The target is an Arc family DNA-binding protein from bacteria.

Target sequence: MELIHPRISSEAKRQLQAIAKENNESMNGIVNIAIEKYIADYFSESESKKAIPQLEKVLEEHLTDFSAHIRSLIARGVLDNAVSMLGVVDLISNETGQSQSEVYKMYRELAYTRVKDRHELFKDLDTLYQFKKELSNDE

Starting binder sequence: NKELARLMKKFEKTIAAKNDAIADALAAKKAGDSKKTRKNLGKAMNYFIDIDILYLEAEMALDEMDS

A model of the two together, with the target as the first chain:
Amino acid sequence: MELIHPRISSEAKRQLQAIAKENNESMNGIVNIAIEKYIADYFSESESKKAIPQLEKVLEEHLTDFSAHIRSLIARGVLDNAVSMLGVVDLISNETGQSQSEVYKMYRELAYTRVKDRHELFKDLDTLYQFKKELSNDE
Amino acid sequence: NKELARLMKKFEKTIAAKNDAIADALAAKKAGDSKKTRKNLGKAMNYFIDIDILYLEAEMALDEMDS
Repeated sequence: MELIHPRISSEAKRQLQAIAKENNESMNGIVNIAIEKYIADYFSESESKKAIPQLEKVLEEHLTDFSAHIRSLIARGVLDNAVSMLGVVDLISNETGQSQSEVYKMYRELAYTRVKDRHELFKDLDTLYQFKKELSNDE
Repeated sequence: NKELARLMKKFEKTIAAKNDAIADALAAKKAGDSKKTRKNLGKAMNYFIDIDILYLEAEMALDEMDS
């Protein structure tokens, strides 16, 4: 058994005395338990410190790659959806006698209204929709 | 993840409904039923709008993942 001589605050000593009394233990016994617990937690934390940052880095890289891939698929899907919609606009134009421009503008306004009706679900929607609208309508 | 899975399921359902509306419109046009043709083309246009909204929801879900 080895001895150490730590210096502690008066408040810490008073608290250790109260804890020892409450648990029917010596103050030295409480200190030994605290030291053993700290050492056990330290070595458990040290193993976690080495593994957790490396795992987080690998996961972050995979999530970034996954997100970029999904965003690329979304962009292609949006484009393909727009192309198909223009095909249906042409069919509607032929059926009603309206110009393609008139049909497109009518459904563009309906889309804007429906997106605005869901405004509370998309807190930045007005900003995003305004950029999309400017790109579509100014051309 | 859970939001993206929900959106993917909704994408599949909405795309299928759009394709059905287009098919019904083309069949009605072949049959000479102008009223049914226009009804189903309008239906397809509404599904195109829903698909665009689903794309926006997916981008928002990815933004939450990246933050």

Every structure here is computed, and every gain or loss in binding is a model's judgement of the predicted interface, not a measurement.

## Design 1

The binder's Ile51 rests against target Asn81, while its Asp66 hydrogen-bonds to target Ser67 and forms a salt bridge with Arg71. What happens on changing isoleucine 51 to lysine and aspartate 66 to tyrosine?

The prediction is a loss, so the starting binder remains the incumbent, the best design so far. No reliable bound structure emerges, but tyrosine cannot supply aspartate's negative charge, which may be part of the cost.

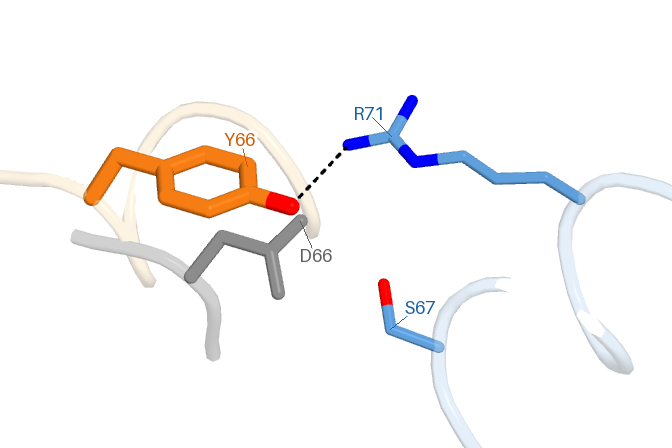
Aspartate 66 to tyrosine, with the old side chain in gray, the new one in orange, and target Ser67 and Arg71 in blue. The close-ups each come from a single predicted structure, whose polar contacts are dashed; some don't hold up in repeat predictions, and the text doesn't count them.

## Design 2

Binder Leu41 sits against the target's hydrophobic Val88, Leu91 and Ile92, and binder Leu56 just grazes Phe122. How does the design fare with leucine 41 to isoleucine and leucine 56 to phenylalanine?

It takes a predicted loss, and its placement becomes uncertain. Both positions stay hydrophobic, so shape is the likelier problem, though either change could be responsible.

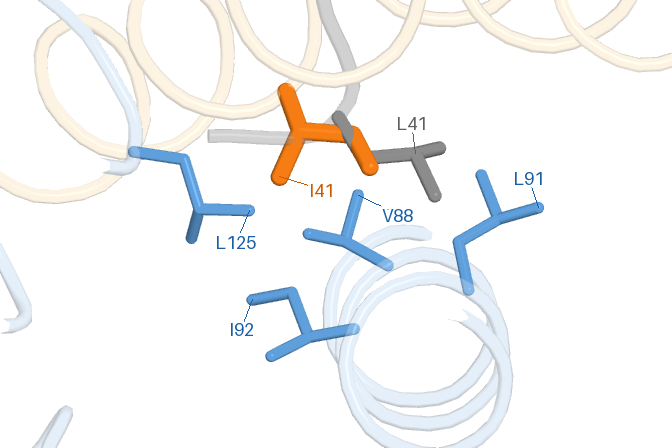
Leucine 41 to isoleucine, beside target Val88, Leu91 and Ile92.

## Design 3

Binder Ile49 touches target Leu110, Ala111 and Arg114, and binder Asp50 pairs with that arginine. What follows from isoleucine 49 to glutamine and aspartate 50 to glutamate?

Predicted binding is about level, and the incumbent stays. Gln49 retains only Ala111, while Glu50 forms salt bridges with target Arg114 and Arg118. Binder Asn46 loses a backbone hydrogen bond with Arg114, and binder Ile53 loses its packing there. Extra charge pairing may offset the lost contacts.

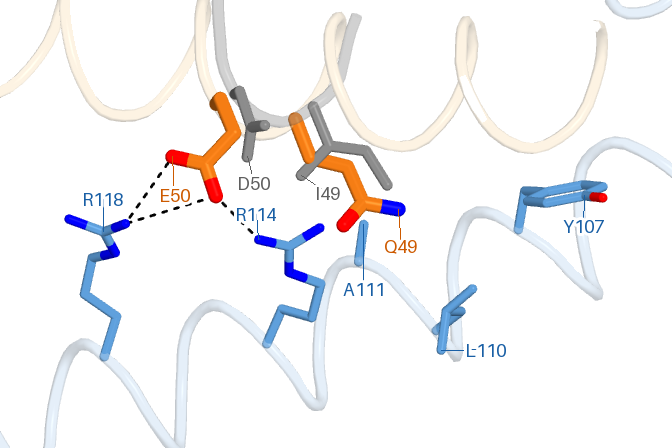
Isoleucine 49 to glutamine and aspartate 50 to glutamate, near target Ala111, Arg114 and Arg118.

## Design 4

The binder's Arg38 lies against target Glu95 and Thr96, and its Leu62 meets target Ser67, Ile70 and Arg71. What do arginine 38 to methionine and leucine 62 to tyrosine do together?

They bring a predicted loss, with no dependable picture of the complex. Tyrosine may be too bulky for the leucine's place, but its effect cannot be separated from methionine's.

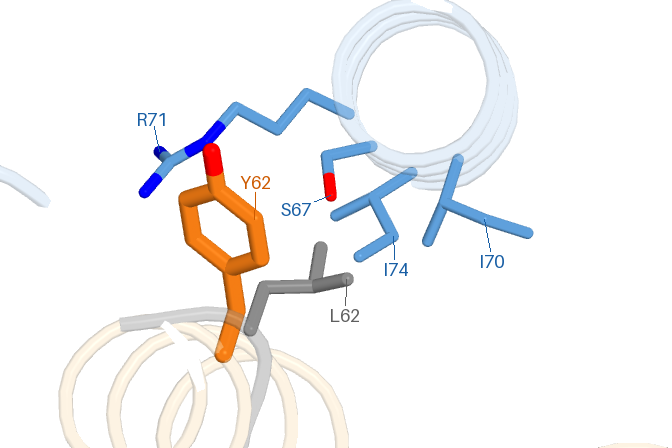
Leucine 62 to tyrosine, with target Ser67, Ile70 and Arg71.

## Design 5

Binder Lys29 brushes target Leu91, much as binder Leu56 brushes Phe122. Does it matter if we change lysine 29 to leucine and leucine 56 to valine?

It does: a loss is predicted, and the binder has no clear position on the target. Those faint original contacts do not explain the result.

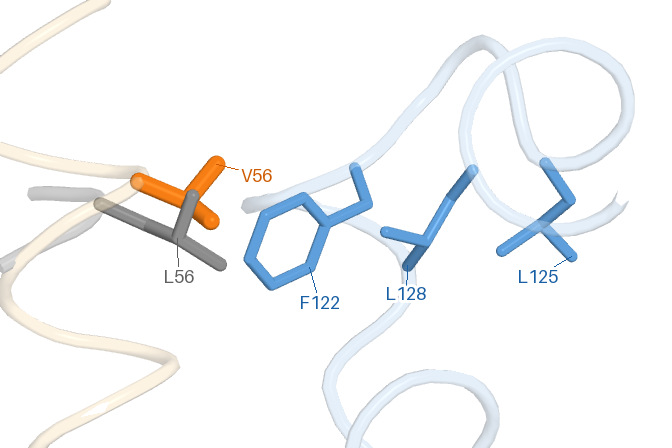
Leucine 56 to valine, near target Phe122, Leu125 and Leu128.

## Design 6

Binder Ser34 hydrogen-bonds to target Glu95, and binder Ile51 touches Asn81. How do serine 34 to arginine and isoleucine 51 to tyrosine compare with the incumbent?

The pair comes out as a predicted loss, without a trustworthy bound structure. Arginine could in principle pair with Glu95, but both replacements are larger and may crowd the interface.

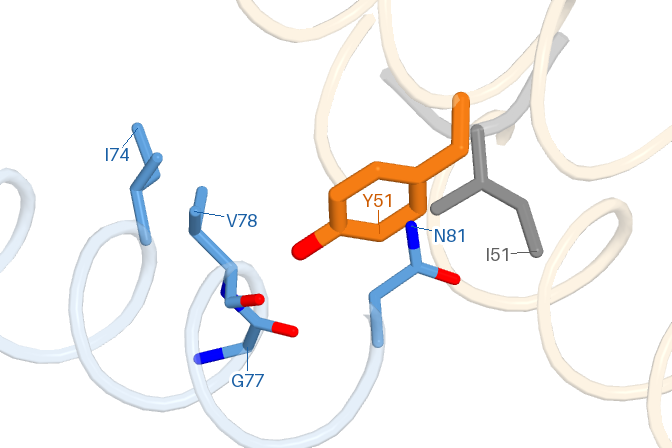
Isoleucine 51 to tyrosine, with target Gly77, Val78 and Asn81.

## Design 7

The ring of binder Phe48 lies against target Asn81, Ser84, Met85 and Val88, and binder Arg38 against Glu95 and Thr96. What comes of arginine 38 to glutamine and phenylalanine 48 to leucine?

A large predicted gain makes this the new incumbent. Gln38 keeps the arginine's neighbours. Leu48 still touches Ser84, Met85 and Val88, and makes a backbone hydrogen bond to Asn81. Elsewhere, binder Met60 reaches target His119, while some contacts lapse, including binder Met45 with Ile92. The smaller leucine may let the helix seat better, although glutamine could share the credit.

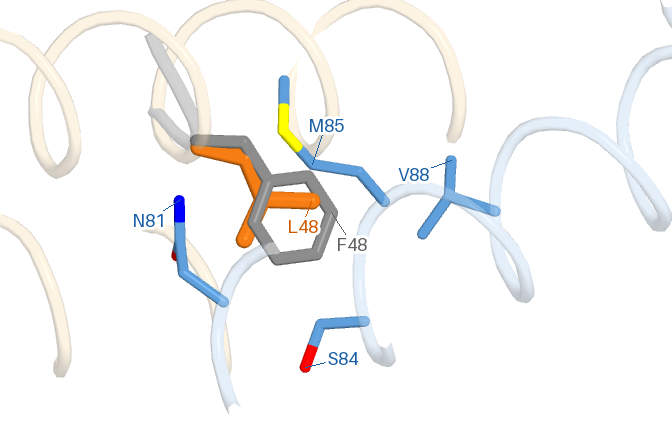
Phenylalanine 48 to leucine, among target Asn81, Ser84, Met85 and Val88.

## Design 8

Target Glu95 takes a hydrogen bond from binder Ser34 and leans on binder Thr37. What if we change serine 34 to asparagine and threonine 37 to serine?

The outcome is a predicted loss. Ser37 now hydrogen-bonds to Glu95, but Asn34 hardly reaches it and binder Lys29 loses its salt bridge there. The new bond apparently does not repay the disturbance.

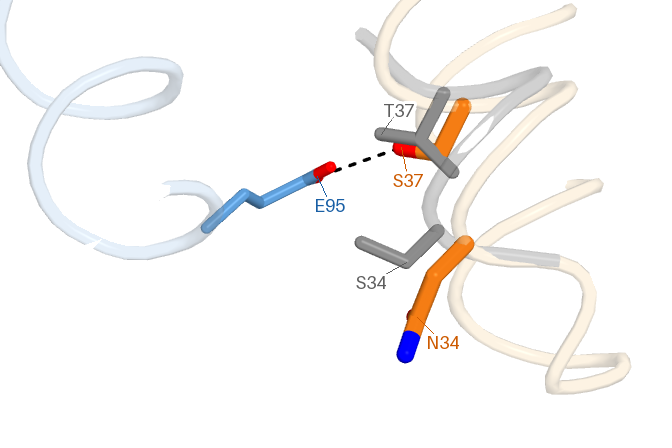
Threonine 37 to serine and serine 34 to asparagine, around target Glu95.

## Design 9

Binder Gly42 skims target Tyr107, while binder Met60 contacts His119, Leu121 and Phe122. Where do glycine 42 to alanine and methionine 60 to glutamine leave the design?

It is essentially unchanged in predicted binding, and the incumbent holds. Ala42 still only skims Tyr107, and Gln60 finds no lasting partner. The methionine's contacts may be dispensable, unless alanine, which favors helices, compensates.

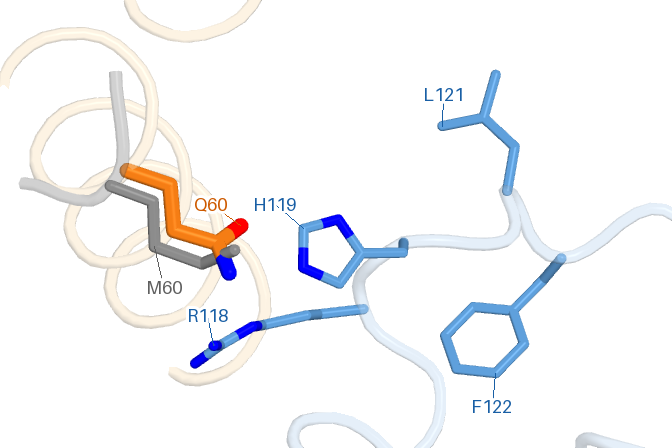
Methionine 60 to glutamine, near target His119, Leu121 and Phe122.

## Design 10

Binder Glu57 touches and hydrogen-bonds to target His119, and binder Ile51 still meets Asn81. What is the effect of isoleucine 51 to lysine with glutamate 57 to phenylalanine?

The predicted loss is large, and no convincing complex forms. Phenylalanine's side chain cannot keep the hydrogen bond. Lys51 also features in the loss in design 1, which casts suspicion on it without isolating it.

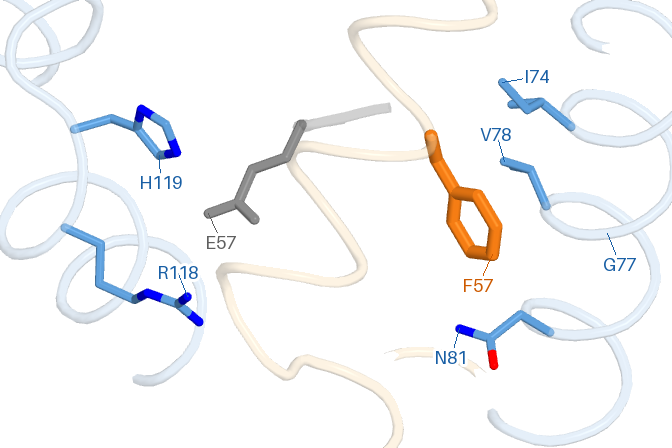
Glutamate 57 to phenylalanine, with the variant laid onto the incumbent's pose and target Asn81, Arg118 and His119 drawn.

## Design 11

Binder Gln38 touches target Glu95 and Thr96, and binder Leu48 fits against Ser84, Met85 and Val88. How about glutamine 38 to arginine with leucine 48 to valine?

This gives a predicted loss, even though Arg38 forms a salt bridge with Glu95. Val48 touches target Met85 and Tyr107 but leaves Ser84 and Val88, and binder Met45 loses Met85 and Val89. Valine may be too short, leaving leucine a useful middle size.

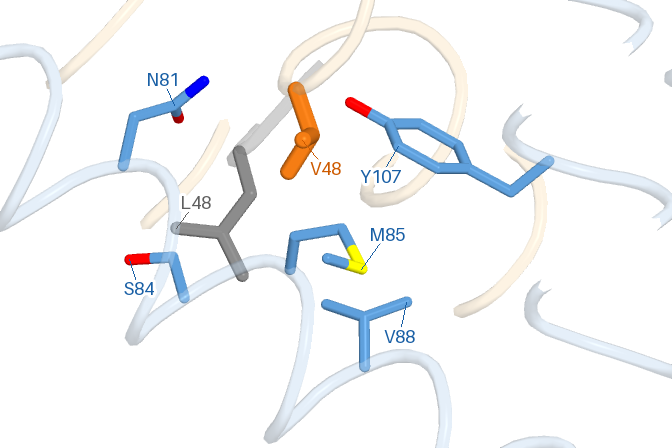
Leucine 48 to valine, with target Ser84, Met85, Val88 and Tyr107.

## Design 12

Binder Ala58 scarcely reaches target Ile74, and binder Gln38 adjoins Glu95 and Thr96. What happens when glutamine 38 to arginine accompanies alanine 58 to methionine?

Again the model predicts a loss. Met58 settles against Ile74 and Arg38 hydrogen-bonds to the Glu95 backbone, but binder Met45 parts from target Met85, Val88 and Val89. Both designs restoring Arg38 disturb Met45, suggesting that arginine shifts this stretch of helix.

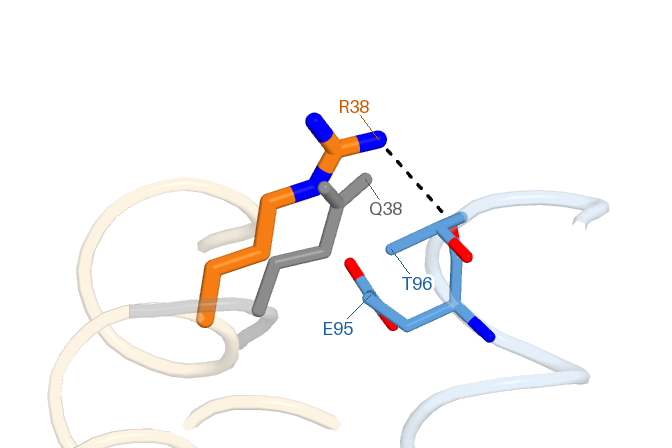
Glutamine 38 to arginine, beside target Glu95 and Thr96.

## Design 13

Binder Asn46 hydrogen-bonds to target Arg114, and binder Ala58 grazes Ile74. What would you expect from asparagine 46 to glutamate and alanine 58 to glutamine?

They yield a predicted gain, and both join the incumbent. Glu46 keeps a backbone hydrogen bond to Arg114, adds a salt bridge, and lies against both that arginine and target Leu110. Gln58 reaches Ile74. Charge pairing is a plausible reason, though the added packing may also help.

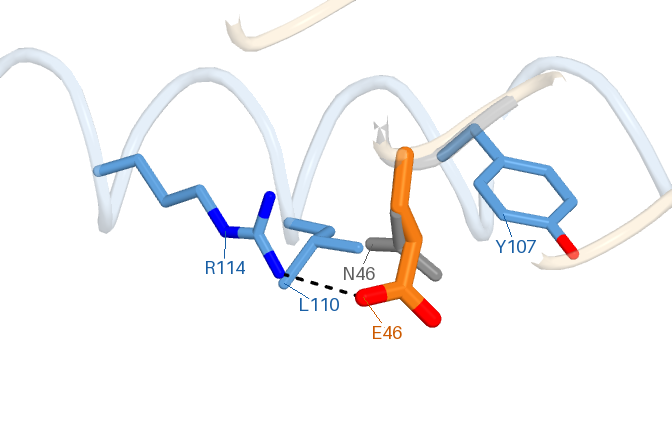
Asparagine 46 to glutamate, with target Tyr107, Leu110 and Arg114.

## Design 14

Binder Ile49 now sits among target Met85, Tyr107, Leu110 and Ala111, and binder Met65 touches target Phe66. How do isoleucine 49 to valine and methionine 65 to leucine turn out?

They amount to a predicted loss. Val49 keeps only Ala111, and Leu65 has no stable contact. The shorter side chains probably lack the reach.

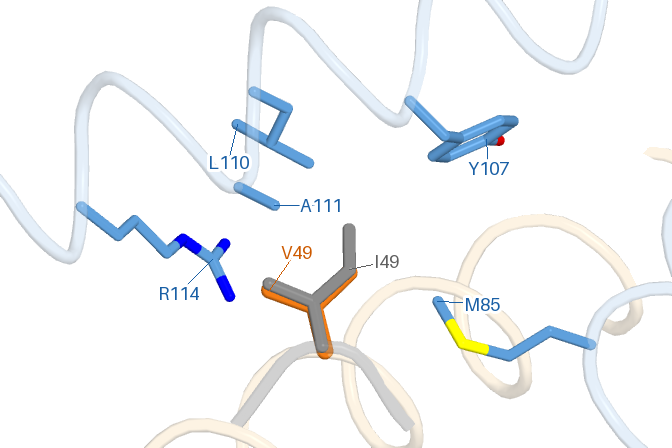
Isoleucine 49 to valine, among target Met85, Tyr107, Leu110 and Ala111.

## Design 15

Binder Leu54 has no regular target partner, whereas binder Glu59 forms a salt bridge with Arg71 and touches Ile74. What results from leucine 54 to methionine and glutamate 59 to tryptophan?

A gain is predicted, and this design becomes the incumbent. Trp59 lies against target Arg71 and Ile74, while Met54 stays unengaged. The broad ring may cover this surface well enough to outweigh the salt bridge, though an indirect effect of methionine remains possible.

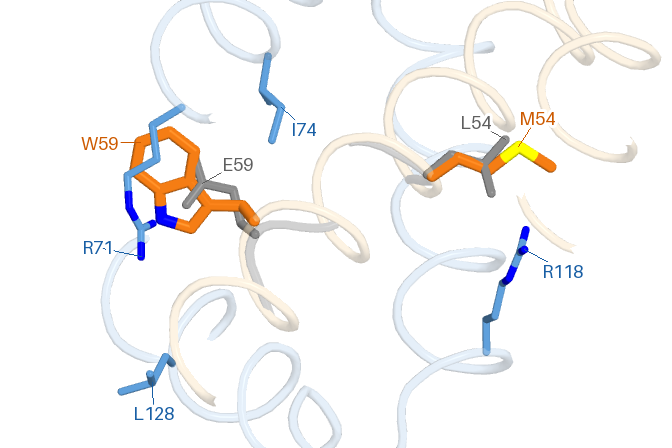
Glutamate 59 to tryptophan and leucine 54 to methionine, with target Arg71 and Ile74.

## Design 16

Binder Tyr55 covers target Ile74, Gly77 and Val78, and binder Gln38 meets Glu95 and Thr96. What do glutamine 38 to tyrosine and tyrosine 55 to serine bring?

The answer is a predicted loss. Tyr38 contacts target Ile92 and Thr96, but Ser55 only brushes Ile74 and Val78. Removing the ring likely leaves this hydrophobic patch poorly covered.

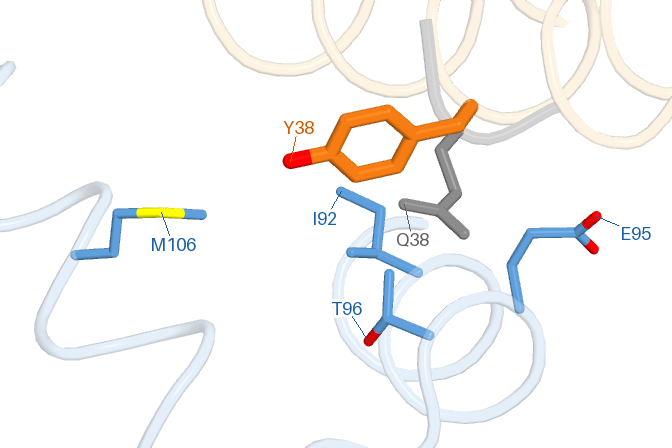
Glutamine 38 to tyrosine, near target Ile92, Glu95 and Thr96.

## Design 17

Binder Ile49 touches target Tyr107, Leu110 and Ala111, and binder Tyr55 touches Ile74, Gly77 and Val78. What about isoleucine 49 to phenylalanine with tyrosine 55 to lysine?

A large predicted loss follows, with the binding arrangement unresolved. Phenylalanine may overfill its space, and lysine may put charge against a nonpolar surface; either or both could matter.

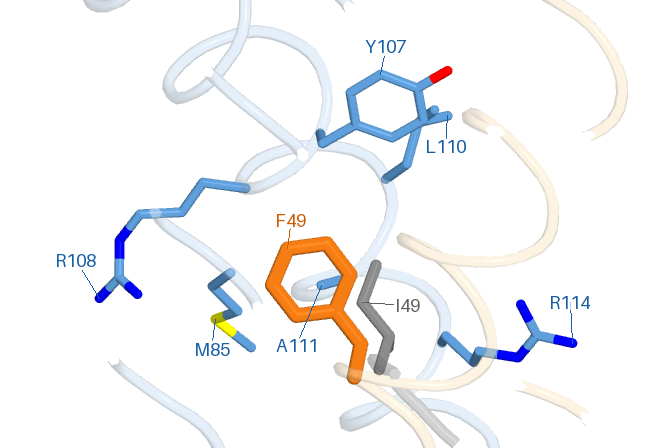
Isoleucine 49 to phenylalanine, with target Met85, Tyr107, Leu110 and Ala111.

## Design 18

Binder Met54 makes no persistent target contact, and binder Leu62 rests on target Ile70 and Arg71. How does the design respond to methionine 54 to leucine and leucine 62 to phenylalanine?

It shows a predicted loss. Leu54 is likewise unengaged, and Phe62 keeps only Ile70. Together with design 4, this hints that rings fit poorly at position 62, though neither design tests that alone.

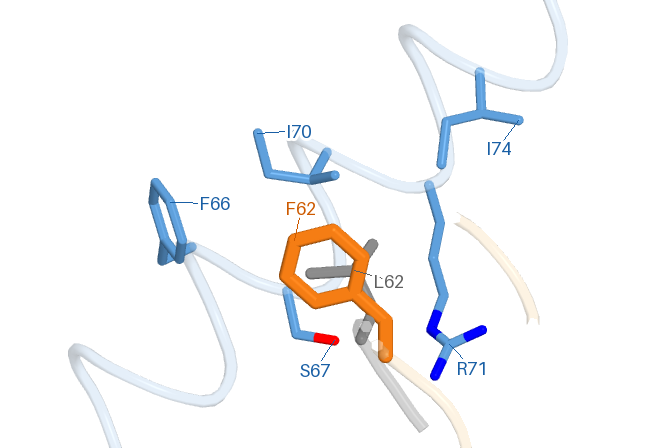
Leucine 62 to phenylalanine, beside target Ser67, Ile70 and Arg71.

## Design 19

Binder Ile51 touches target Asn81, and binder Trp59 covers Arg71 and Ile74. What follows from isoleucine 51 to serine and tryptophan 59 to glutamate?

The model calls it a loss. Ser51 hydrogen-bonds to Asn81 and Glu59 regains the Arg71 salt bridge, but binder Leu48 leaves Val88 and binder Gln58 leaves Ile74. The polar bonds seem not to make up for the lost packing.

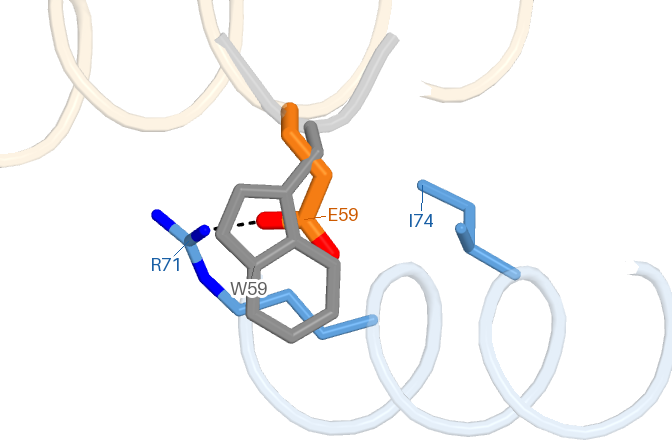
Tryptophan 59 to glutamate, with target Arg71 and Ile74.

## What the predictions favor

The best overall is design 15, a large predicted gain over the start. It carries arginine 38 to glutamine, asparagine 46 to glutamate, phenylalanine 48 to leucine, leucine 54 to methionine, alanine 58 to glutamine and glutamate 59 to tryptophan.

Final binder sequence: NKELARLMKKFEKTIAAKNDAIADALAAKKAGDSKKTQKNLGKAMEYLIDIDIMYLEQWMALDEMDS

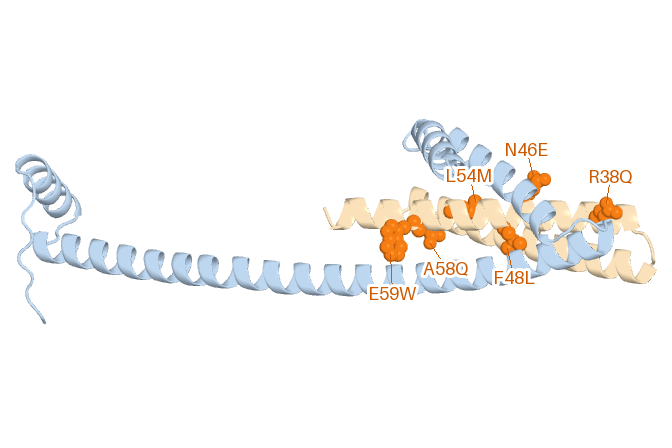
The final complex, with the target in pale blue, the binder in pale orange, and side chains that differ from the start as orange spheres.

The predictions favor an interface carried mainly by the binder's second helix. At its core, binder Leu41, Met45, Leu48 and Ile49 supply medium-sized hydrophobic side chains to the target surface around Met85, Val88, Ile92, Tyr107 and Ala111. Further along, the favored binder keeps Ile51 against target Asn81, aromatic rings at 55 and 59 and glutamine at 58 around target Ile74, and leucine at 62 against target Ile70.

Acidic side chains suit the target's arginines, with binder positions 46 and 50 facing Arg114, and 63 and 66 facing Arg71. Around target Glu95, the preferred binder set is Lys29, Ser34, Thr37 and a neutral Gln38.

Because the changes come in pairs, warnings about single positions are inferences. The predictions lean against arginine at binder position 38, valine or phenylalanine at 48 and 49, replacing Ile51, removing the ring at 55, adding one at 62, and giving up good packing for a new polar bond.